Client: The target is an HTH merR-type domain-containing protein from Tetragenococcus: MSYSIGELAKIVGMTVHGLRFYEKEGLVTPERQGKNRIYSEEDKKWIEFLIHMKETGMSIEDMKKYTELRQLEDPPVEELMQLYFYIEKRYKNS

The starting nanobody, numbered sequentially along its chain: QVQLVESGGGLVQPGRSLRLSCAASGYPFDFLPAAWYRQAPGKQRELVASIRLGRPPKYADSVKGRFTISRDNGKNTVYLQMNSLKPEDTAVYYCNVGRSGYWGQGTQVTVSS

Predicted starting complex, target first:
């Protein structure tokens, strides 16, 4: 399943501008078909996860760090898990 | 609470197959690596196979061509298909969240004639 930027924006509740911002900041890297962005089902799930992190209070800078760490050849799973649990705990307490 | 629960181990004859399962919960399973390790008596725990979203799986040389790691993100489960089993595959097999301290309790695989 693949999505255009307009289709994905509607599904995840973002603006097209917001999705372009996420790409600019390195949070998502869709494939291109010519000028058009093509988002995979994996991209959709990743963006939904990013939205959840932001809603629970994670800064854009921390989201960028999480994204960078996840993309490493050998991701630091302990650090990624600690970031996730820290945010989840704050969400439940607020 | 992170939980990793392995199943599917057992006693089998050489040349046979087993499929191990690891049911995962309590963390963002889809976006983190999953791995199988094994530990034979008197030996150190060793990586068998690992898998992560968007990358080809990796395998120890000793199992390449015989073992296949896969995942079903809809079921939060990672699998290890073990074909052409040999006595040297005898070990406790552990599920792991990548290279982390999050481990299952293990499932015994014994390959004996």
């Amino acid at each position: 399943m693949s999505y255009s930027i307009g289709e994905l924006a509607k599904i995840v509740g973002m603006t097209v501008h917001g999705l372009r911002f996420y790409e600019k900041e390195g949070l998502v890297t869709p494939e291109r078909q010519g000028k058009n962005r093509i988002y995979s089902e994996e991209d959709k799930k990743w963006i939904e996860f990013l939205i959840h992190m932001k809603e629970t209070g994670m800064s854009i800078e921390d989201m960028k760090k999480y994204t960078e760490l996840r993309q490493l050849e050998d991701p630091p799973v302990e650090e990624l898990m600690q970031l996730y649990f820290y945010i989840e705990k704050r969400y439940k307490n607020s | 609470q992170v939980q990793l629960v392995e199943s599917g181990g057992g006693l089998v004859q050489p040349g046979r197959s087993l499929r191990l399962s690891c049911a995962a919960s309590g963390y963002p399973f889809d976006f983190l690596p999953a791995a199988w390790y094994r530990q034979a008596p008197g030996k150190q725990r060793e990586l068998v196979a690992s898998i992560r979203l968007g990358r080809p799986p990796k395998y120890a040389d000793s199992v390449k061509g015989r073992f296949t790691i896969s995942r079903d993100n809809g079921k939060n489960t990672v699998y290890l298909q073990m074909n052409s089993l040999k006595p040297e595959d005898t070990a406790v097999y552990y599920c792991n969240v990548g290279r982390s301290g999050y481990w299952g309790q293990g499932t015994q695989v014994t390959v004996s004639s």

Consultant: All structures and effects on binding here are computed, judged from a model of the interface rather than measured.

Client: What happens with Gly26 to Val, in the binder's CDR1? The glycine only grazes the target's Phe85.

Consultant: Predicted affinity is much lower, and the variant has no reliable pose. Glycine allows backbone angles that a branched valine resists, so it may matter more for loop shape than for contact.

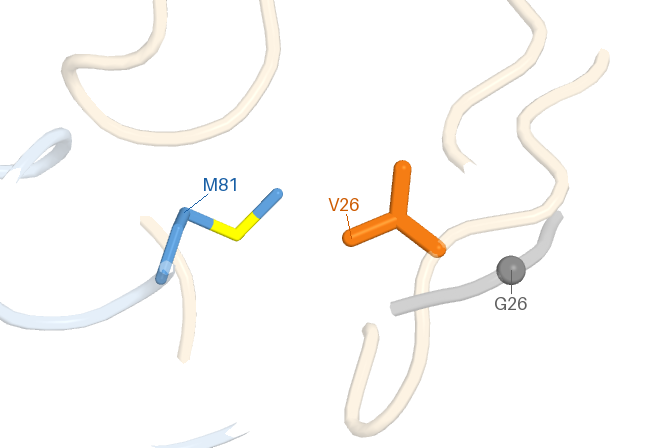
Gly26 to Val is overlaid on the parent's pose near target Met81, with the old residue gray, the new one orange and target residues blue. These views use one predicted model apiece and draw its polar contacts as dashes; the discussion ignores those that don't recur across predictions.

Client: And Ser100 to His, in CDR3? The serine rests against the target's Val77 and Glu78.

Consultant: That mutation is predicted to be deleterious. The model cannot place the binder with confidence, perhaps because a ring crowds a spot so close to the target helix.

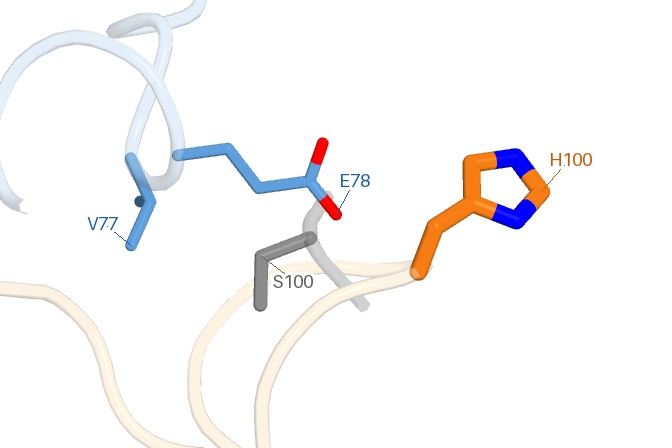
Ser100 to His is shown with target Val77 and Glu78.

Client: In CDR1, Phe31 lies against the target's Lys45, Trp46, Phe49 and Arg70. What does Phe31 to Ile do?

Consultant: It lowers predicted affinity and leaves the pose uncertain. Isoleucine is hydrophobic too, but probably cannot replace a flat ring among aromatic neighbors and long lysine and arginine side chains.

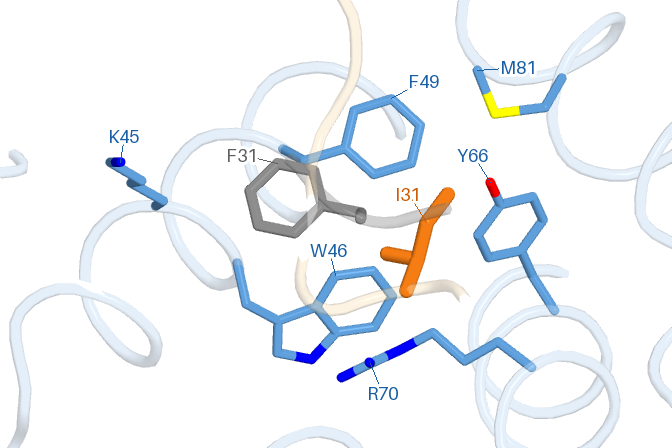
Phe31 to Ile is shown with target Lys45, Trp46, Phe49, Tyr66, Arg70 and Met81.

Client: Next door, Leu32 touches the target's Leu80 and Met81. How does Leu32 to Tyr fare?

Consultant: It is predicted to be neutral, so the parent sequence stays. The tyrosine keeps both contacts, reaches Val77, and hydrogen bonds to Tyr66 and the Leu80 backbone. However, binder Arg52 loses its hold on Pro75 and the backbone of Arg70 and Leu72, while gaining a salt bridge to Glu73. The gains and losses may cancel.

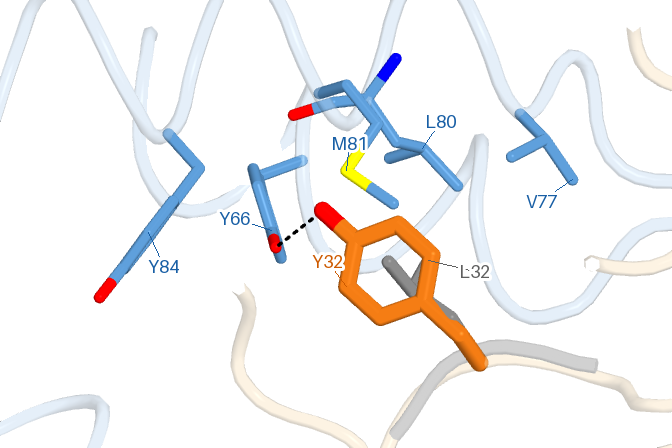
Leu32 to Tyr is shown with target Tyr66, Val77, Leu80, Met81 and Tyr84.

Client: What about Leu32 to Phe, at that same Leu80 and Met81 patch?

Consultant: Predicted affinity is much higher, and this variant becomes the parent sequence. The ring covers the target's Val77, Leu80 and Met81. Binder Asp30 gains a salt bridge to Lys45, though it also nears the like-charged Glu42, and the Phe31 backbone hydrogen bonds to Arg70. Binder Pro28 leaves Phe49, and Leu53 leaves Glu42. A ring probably fills this hydrophobic patch better than leucine, and phenylalanine has no hydroxyl to accommodate, as tyrosine does.

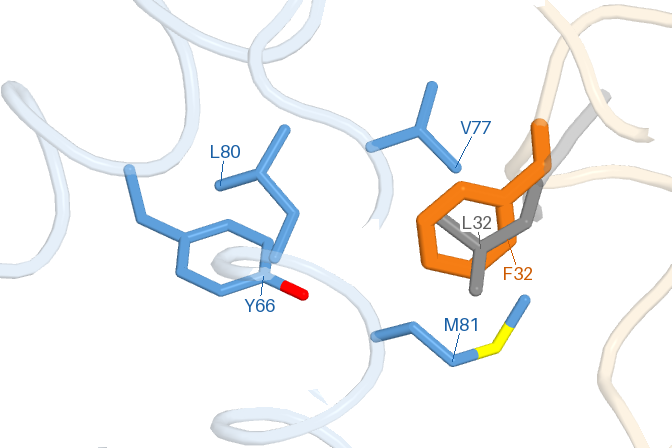
Leu32 to Phe is shown with target Tyr66, Val77, Leu80 and Met81.

Client: In CDR3, the backbone of Gly101 hydrogen bonds to the target's Glu78. What comes of Gly101 to Ser?

Consultant: The change is predicted to be deleterious. Serine only brushes Glu78, and the hydrogen bond is gone. Binder Pro33 and Ser100 also lose Val77, and Arg52 loses its bond to the Glu73 backbone. Even a small side chain may disturb the loop's close approach.

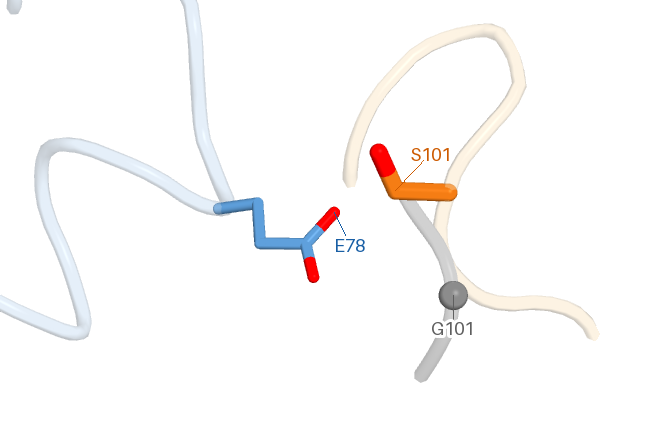
Gly101 to Ser is shown with target Glu78.

Client: How about Asp30 to Tyr, in CDR1? The aspartate pairs with the target's Lys45 and sits against Glu42.

Consultant: Predicted affinity falls sharply. Tyrosine still touches Glu42, but the salt bridge is lost. Relief from the like charge apparently does not offset that loss together with the added bulk.

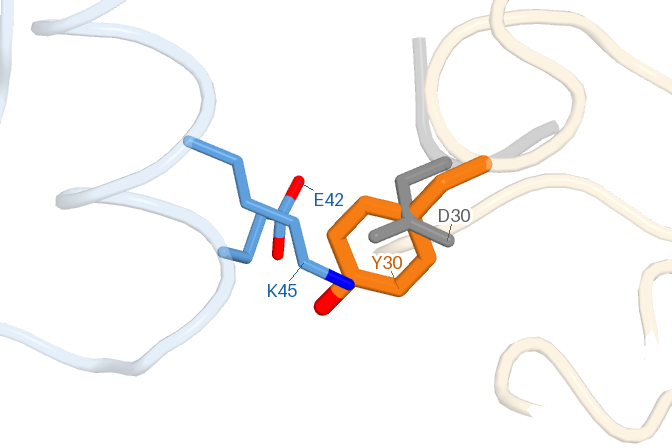
Asp30 to Tyr is shown with target Glu42 and Lys45.

Client: Pro28, in the same loop, leans on the target's Tyr84. What is the call on Pro28 to Leu?

Consultant: It is predicted to be strongly deleterious. Leucine keeps the Tyr84 contact, but others rearrange. Binder Phe32 and Val97 lose Val77, while Phe32 picks up Tyr84 and Tyr27 picks up Phe85. Arg52 replaces Lys58 in pairing with the target's Glu73. Proline's rigidity may be what holds CDR1 in register.

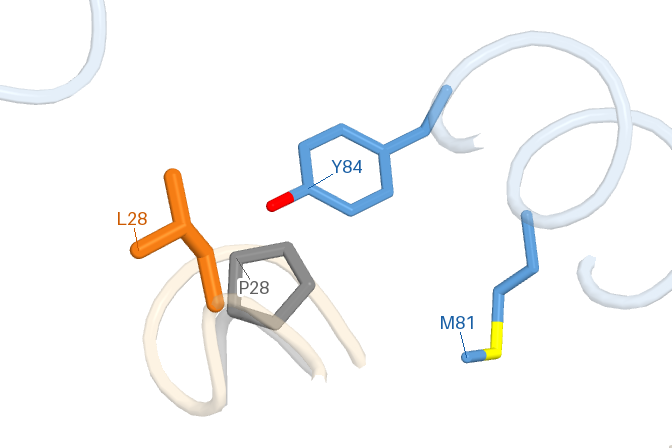
Pro28 to Leu is shown with target Met81 and Tyr84.

Client: And Asp30 to Ser, again replacing the aspartate beside the target's Glu42 and Lys45?

Consultant: Predicted affinity is higher, so Ser30 joins Phe32 in the parent sequence. Serine makes only glancing contact with Glu42 and Arg70. Binder Leu53 now meets Arg70, Arg55 lies against Glu73, and framework Asn73 reaches Glu42, although Phe32 loses Val77 and Lys58 loses its salt bridge. Serine and tyrosine both give up the Lys45 pairing and remove the repulsion, so serine's advantage is probably its small size.

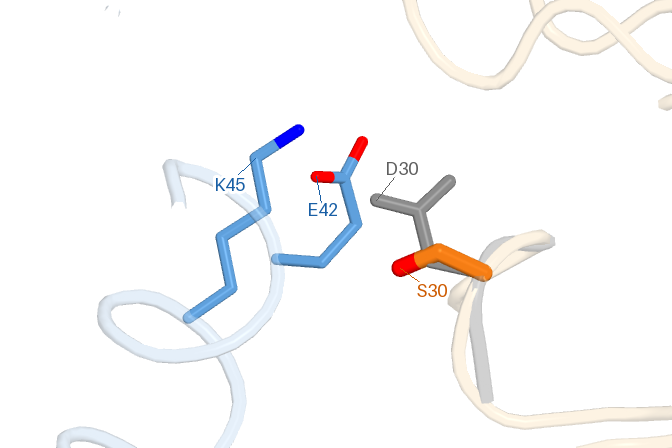
Asp30 to Ser is shown with target Glu42 and Lys45.

Client: Binder Phe31 now contacts Lys45, Trp46, Phe49 and Tyr84. What does Phe31 to Pro give?

Consultant: Much lower predicted affinity, with no dependable pose. Like isoleucine, proline lacks the aromatic face this cluster seems to need, and it also constrains the backbone.

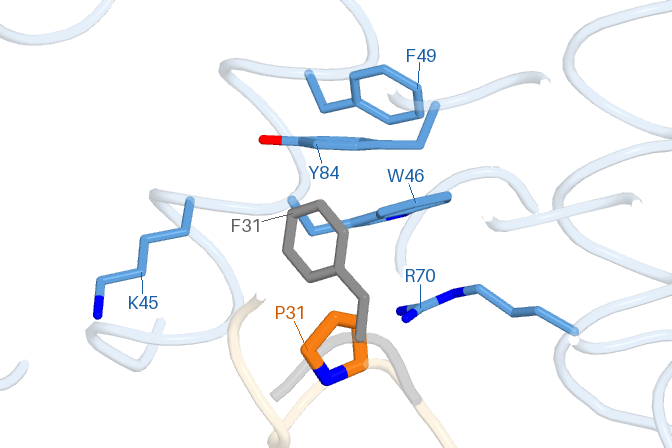
Phe31 to Pro is overlaid on the parent's pose with target Lys45, Trp46, Phe49, Arg70 and Tyr84.

Client: Binder Phe32 sits on Leu80 and Met81. What about Phe32 to Val?

Consultant: That is predicted to be highly deleterious, and the model settles on no clear binding mode. Valine is likely too short to fill the patch.

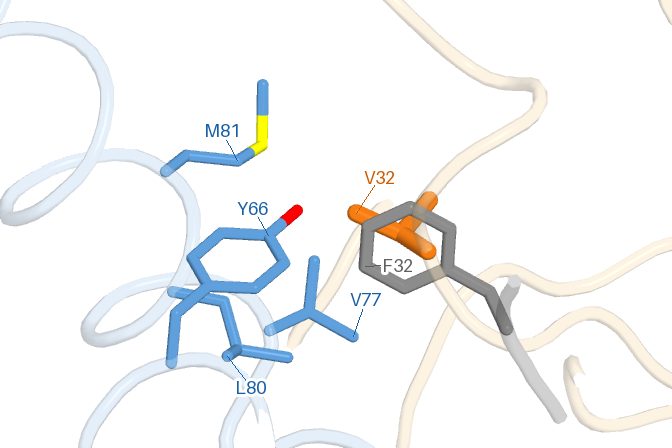
Phe32 to Val is shown with target Tyr66, Val77, Leu80 and Met81.

Client: And Phe32 to Gly, facing the same two residues?

Consultant: Predicted affinity drops steeply, again without a trustworthy pose. Glycine offers no side chain to cover Leu80 and Met81, and may loosen the loop.

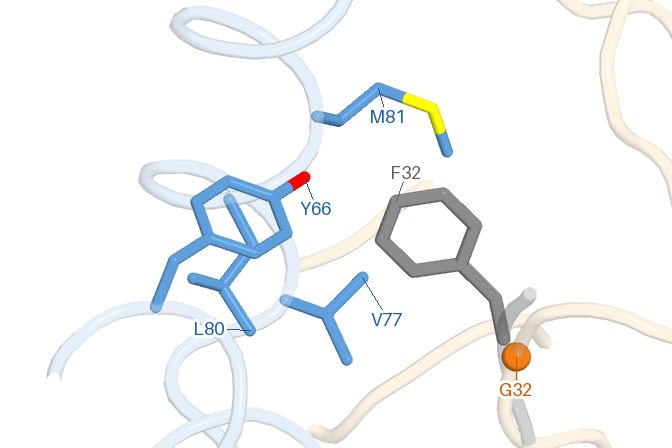
Phe32 to Gly is overlaid on the parent's pose with target Tyr66, Val77, Leu80 and Met81.

Client: Phe32 to Leu puts the starting residue back at that patch. How does it compare?

Consultant: The reversal is predicted to be strongly deleterious, in keeping with the earlier gain from phenylalanine. No convincing pose emerges, although leucine has one in the starting design. The two differ only at position 30, so the ring may matter more once the Asp30 salt bridge is gone.

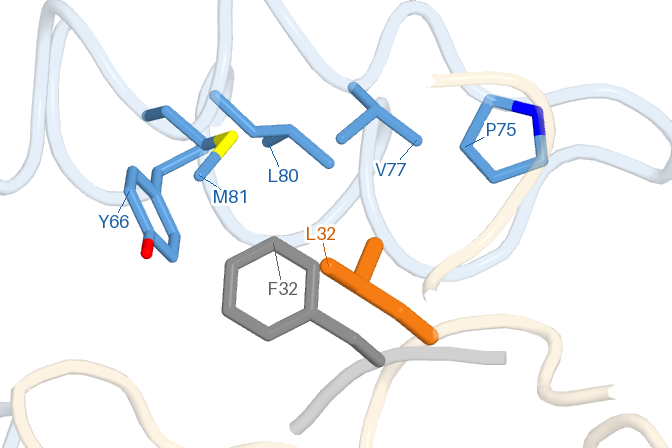
Phe32 to Leu is shown with target Tyr66, Pro75, Val77, Leu80 and Met81.

Client: In CDR3, Tyr102 spans the target's Val77, Glu78 and Met81. What follows from Tyr102 to Ser?

Consultant: Predicted affinity is far lower. Serine makes no lasting contact and the binder shifts, with Val97 gaining Met81 and Ser100 losing Val77. The broad ring probably anchors CDR3 on this helix.

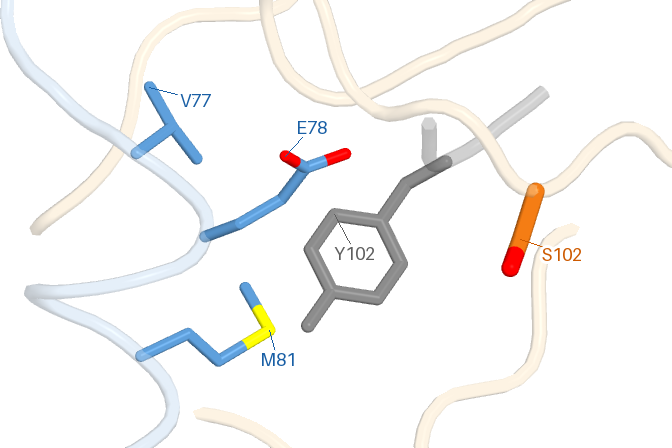
Tyr102 to Ser is shown with target Val77, Glu78 and Met81.

Client: What about Arg55 to Tyr, in CDR2? The arginine hydrogen bonds to the target's Gln71 backbone and forms a salt bridge with Glu73.

Consultant: Predicted affinity is about unchanged, and the parent sequence keeps arginine. Tyrosine hydrogen bonds to the backbone of Gln71 and Glu73 and lies along Leu72 and Glu73, while binder Pro33 gains Pro75. These contacts seem to compensate for the salt bridge.

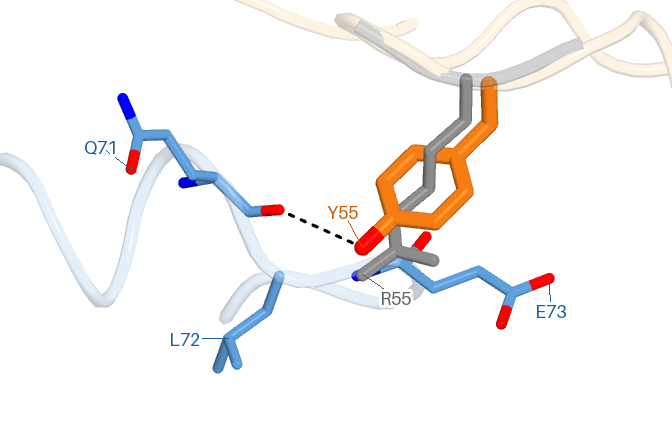
Arg55 to Tyr is shown with target Gln71, Leu72 and Glu73.

Client: Tyr27, in CDR1, rests on the target's Met81. How does Tyr27 to Thr do?

Consultant: It is predicted to be very deleterious. Threonine still touches Met81, binder Phe32 gains Val77 as Val97 loses it, and Pro33 gains Pro75. These contacts do not explain so large a drop; the ring may support the loop's own fold.

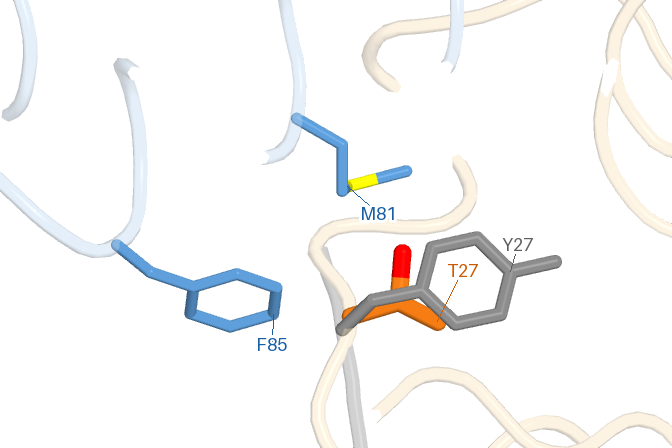
Tyr27 to Thr is shown with target Met81 and Phe85.

Client: And Pro28 to Phe, where the proline meets the target's Tyr84?

Consultant: Predicted affinity is much lower, and the binder's placement is uncertain. As with leucine, a larger hydrophobic side chain does not substitute for proline, which suggests that compactness or backbone shape matters here.

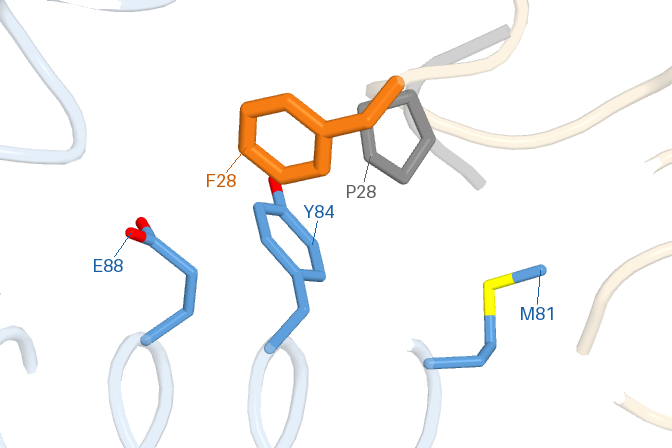
Pro28 to Phe is overlaid on the parent's pose with target Met81, Tyr84 and Glu88.

Client: Which design is best overall?

Consultant: The one carrying Leu32 to Phe and Asp30 to Ser. Its modelled interface is confident, and its predicted affinity is much higher than the starting design's.

Its sequence is: QVQLVESGGGLVQPGRSLRLSCAASGYPFSFFPAAWYRQAPGKQRELVASIRLGRPPKYADSVKGRFTISRDNGKNTVYLQMNSLKPEDTAVYYCNVGRSGYWGQGTQVTVSS

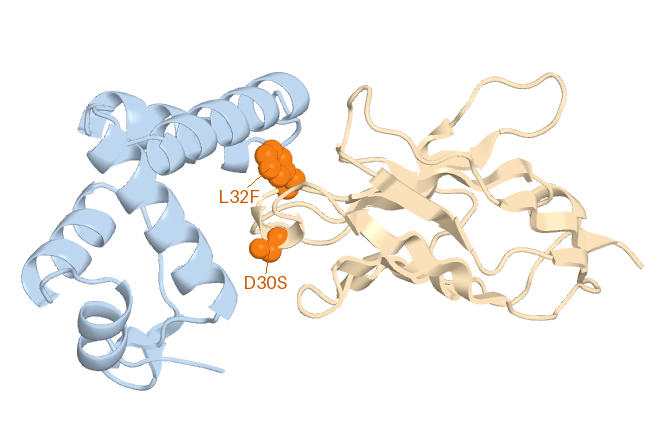
The final complex is shown with the target pale blue, the binder pale orange and the side chains that differ from the start as orange spheres.

Client: So what does this target want from a binder?

Consultant: The predictions favor aromatic rings on its helices: binder Phe31 against Lys45, Trp46, Phe49 and Tyr84, Phe32 on Leu80 and Met81, Tyr102 across Val77, Glu78 and Met81, and Tyr27 beside Met81. Around these, they favor a small, uncharged residue at binder position 30, near the target's Glu42, and keeping Gly26, Pro28, Ser100 and Gly101.

At the target's acidic loop, binder Arg52 and Arg55 pair with Glu73, and Arg99 with Asp74. Only position 55 is varied among these, and tyrosine is predicted to serve about equally there. The predictions argue against replacing the rings with smaller side chains, adding a hydroxyl to Phe32, or putting bulk in place of the compact residues in CDR1 and CDR3.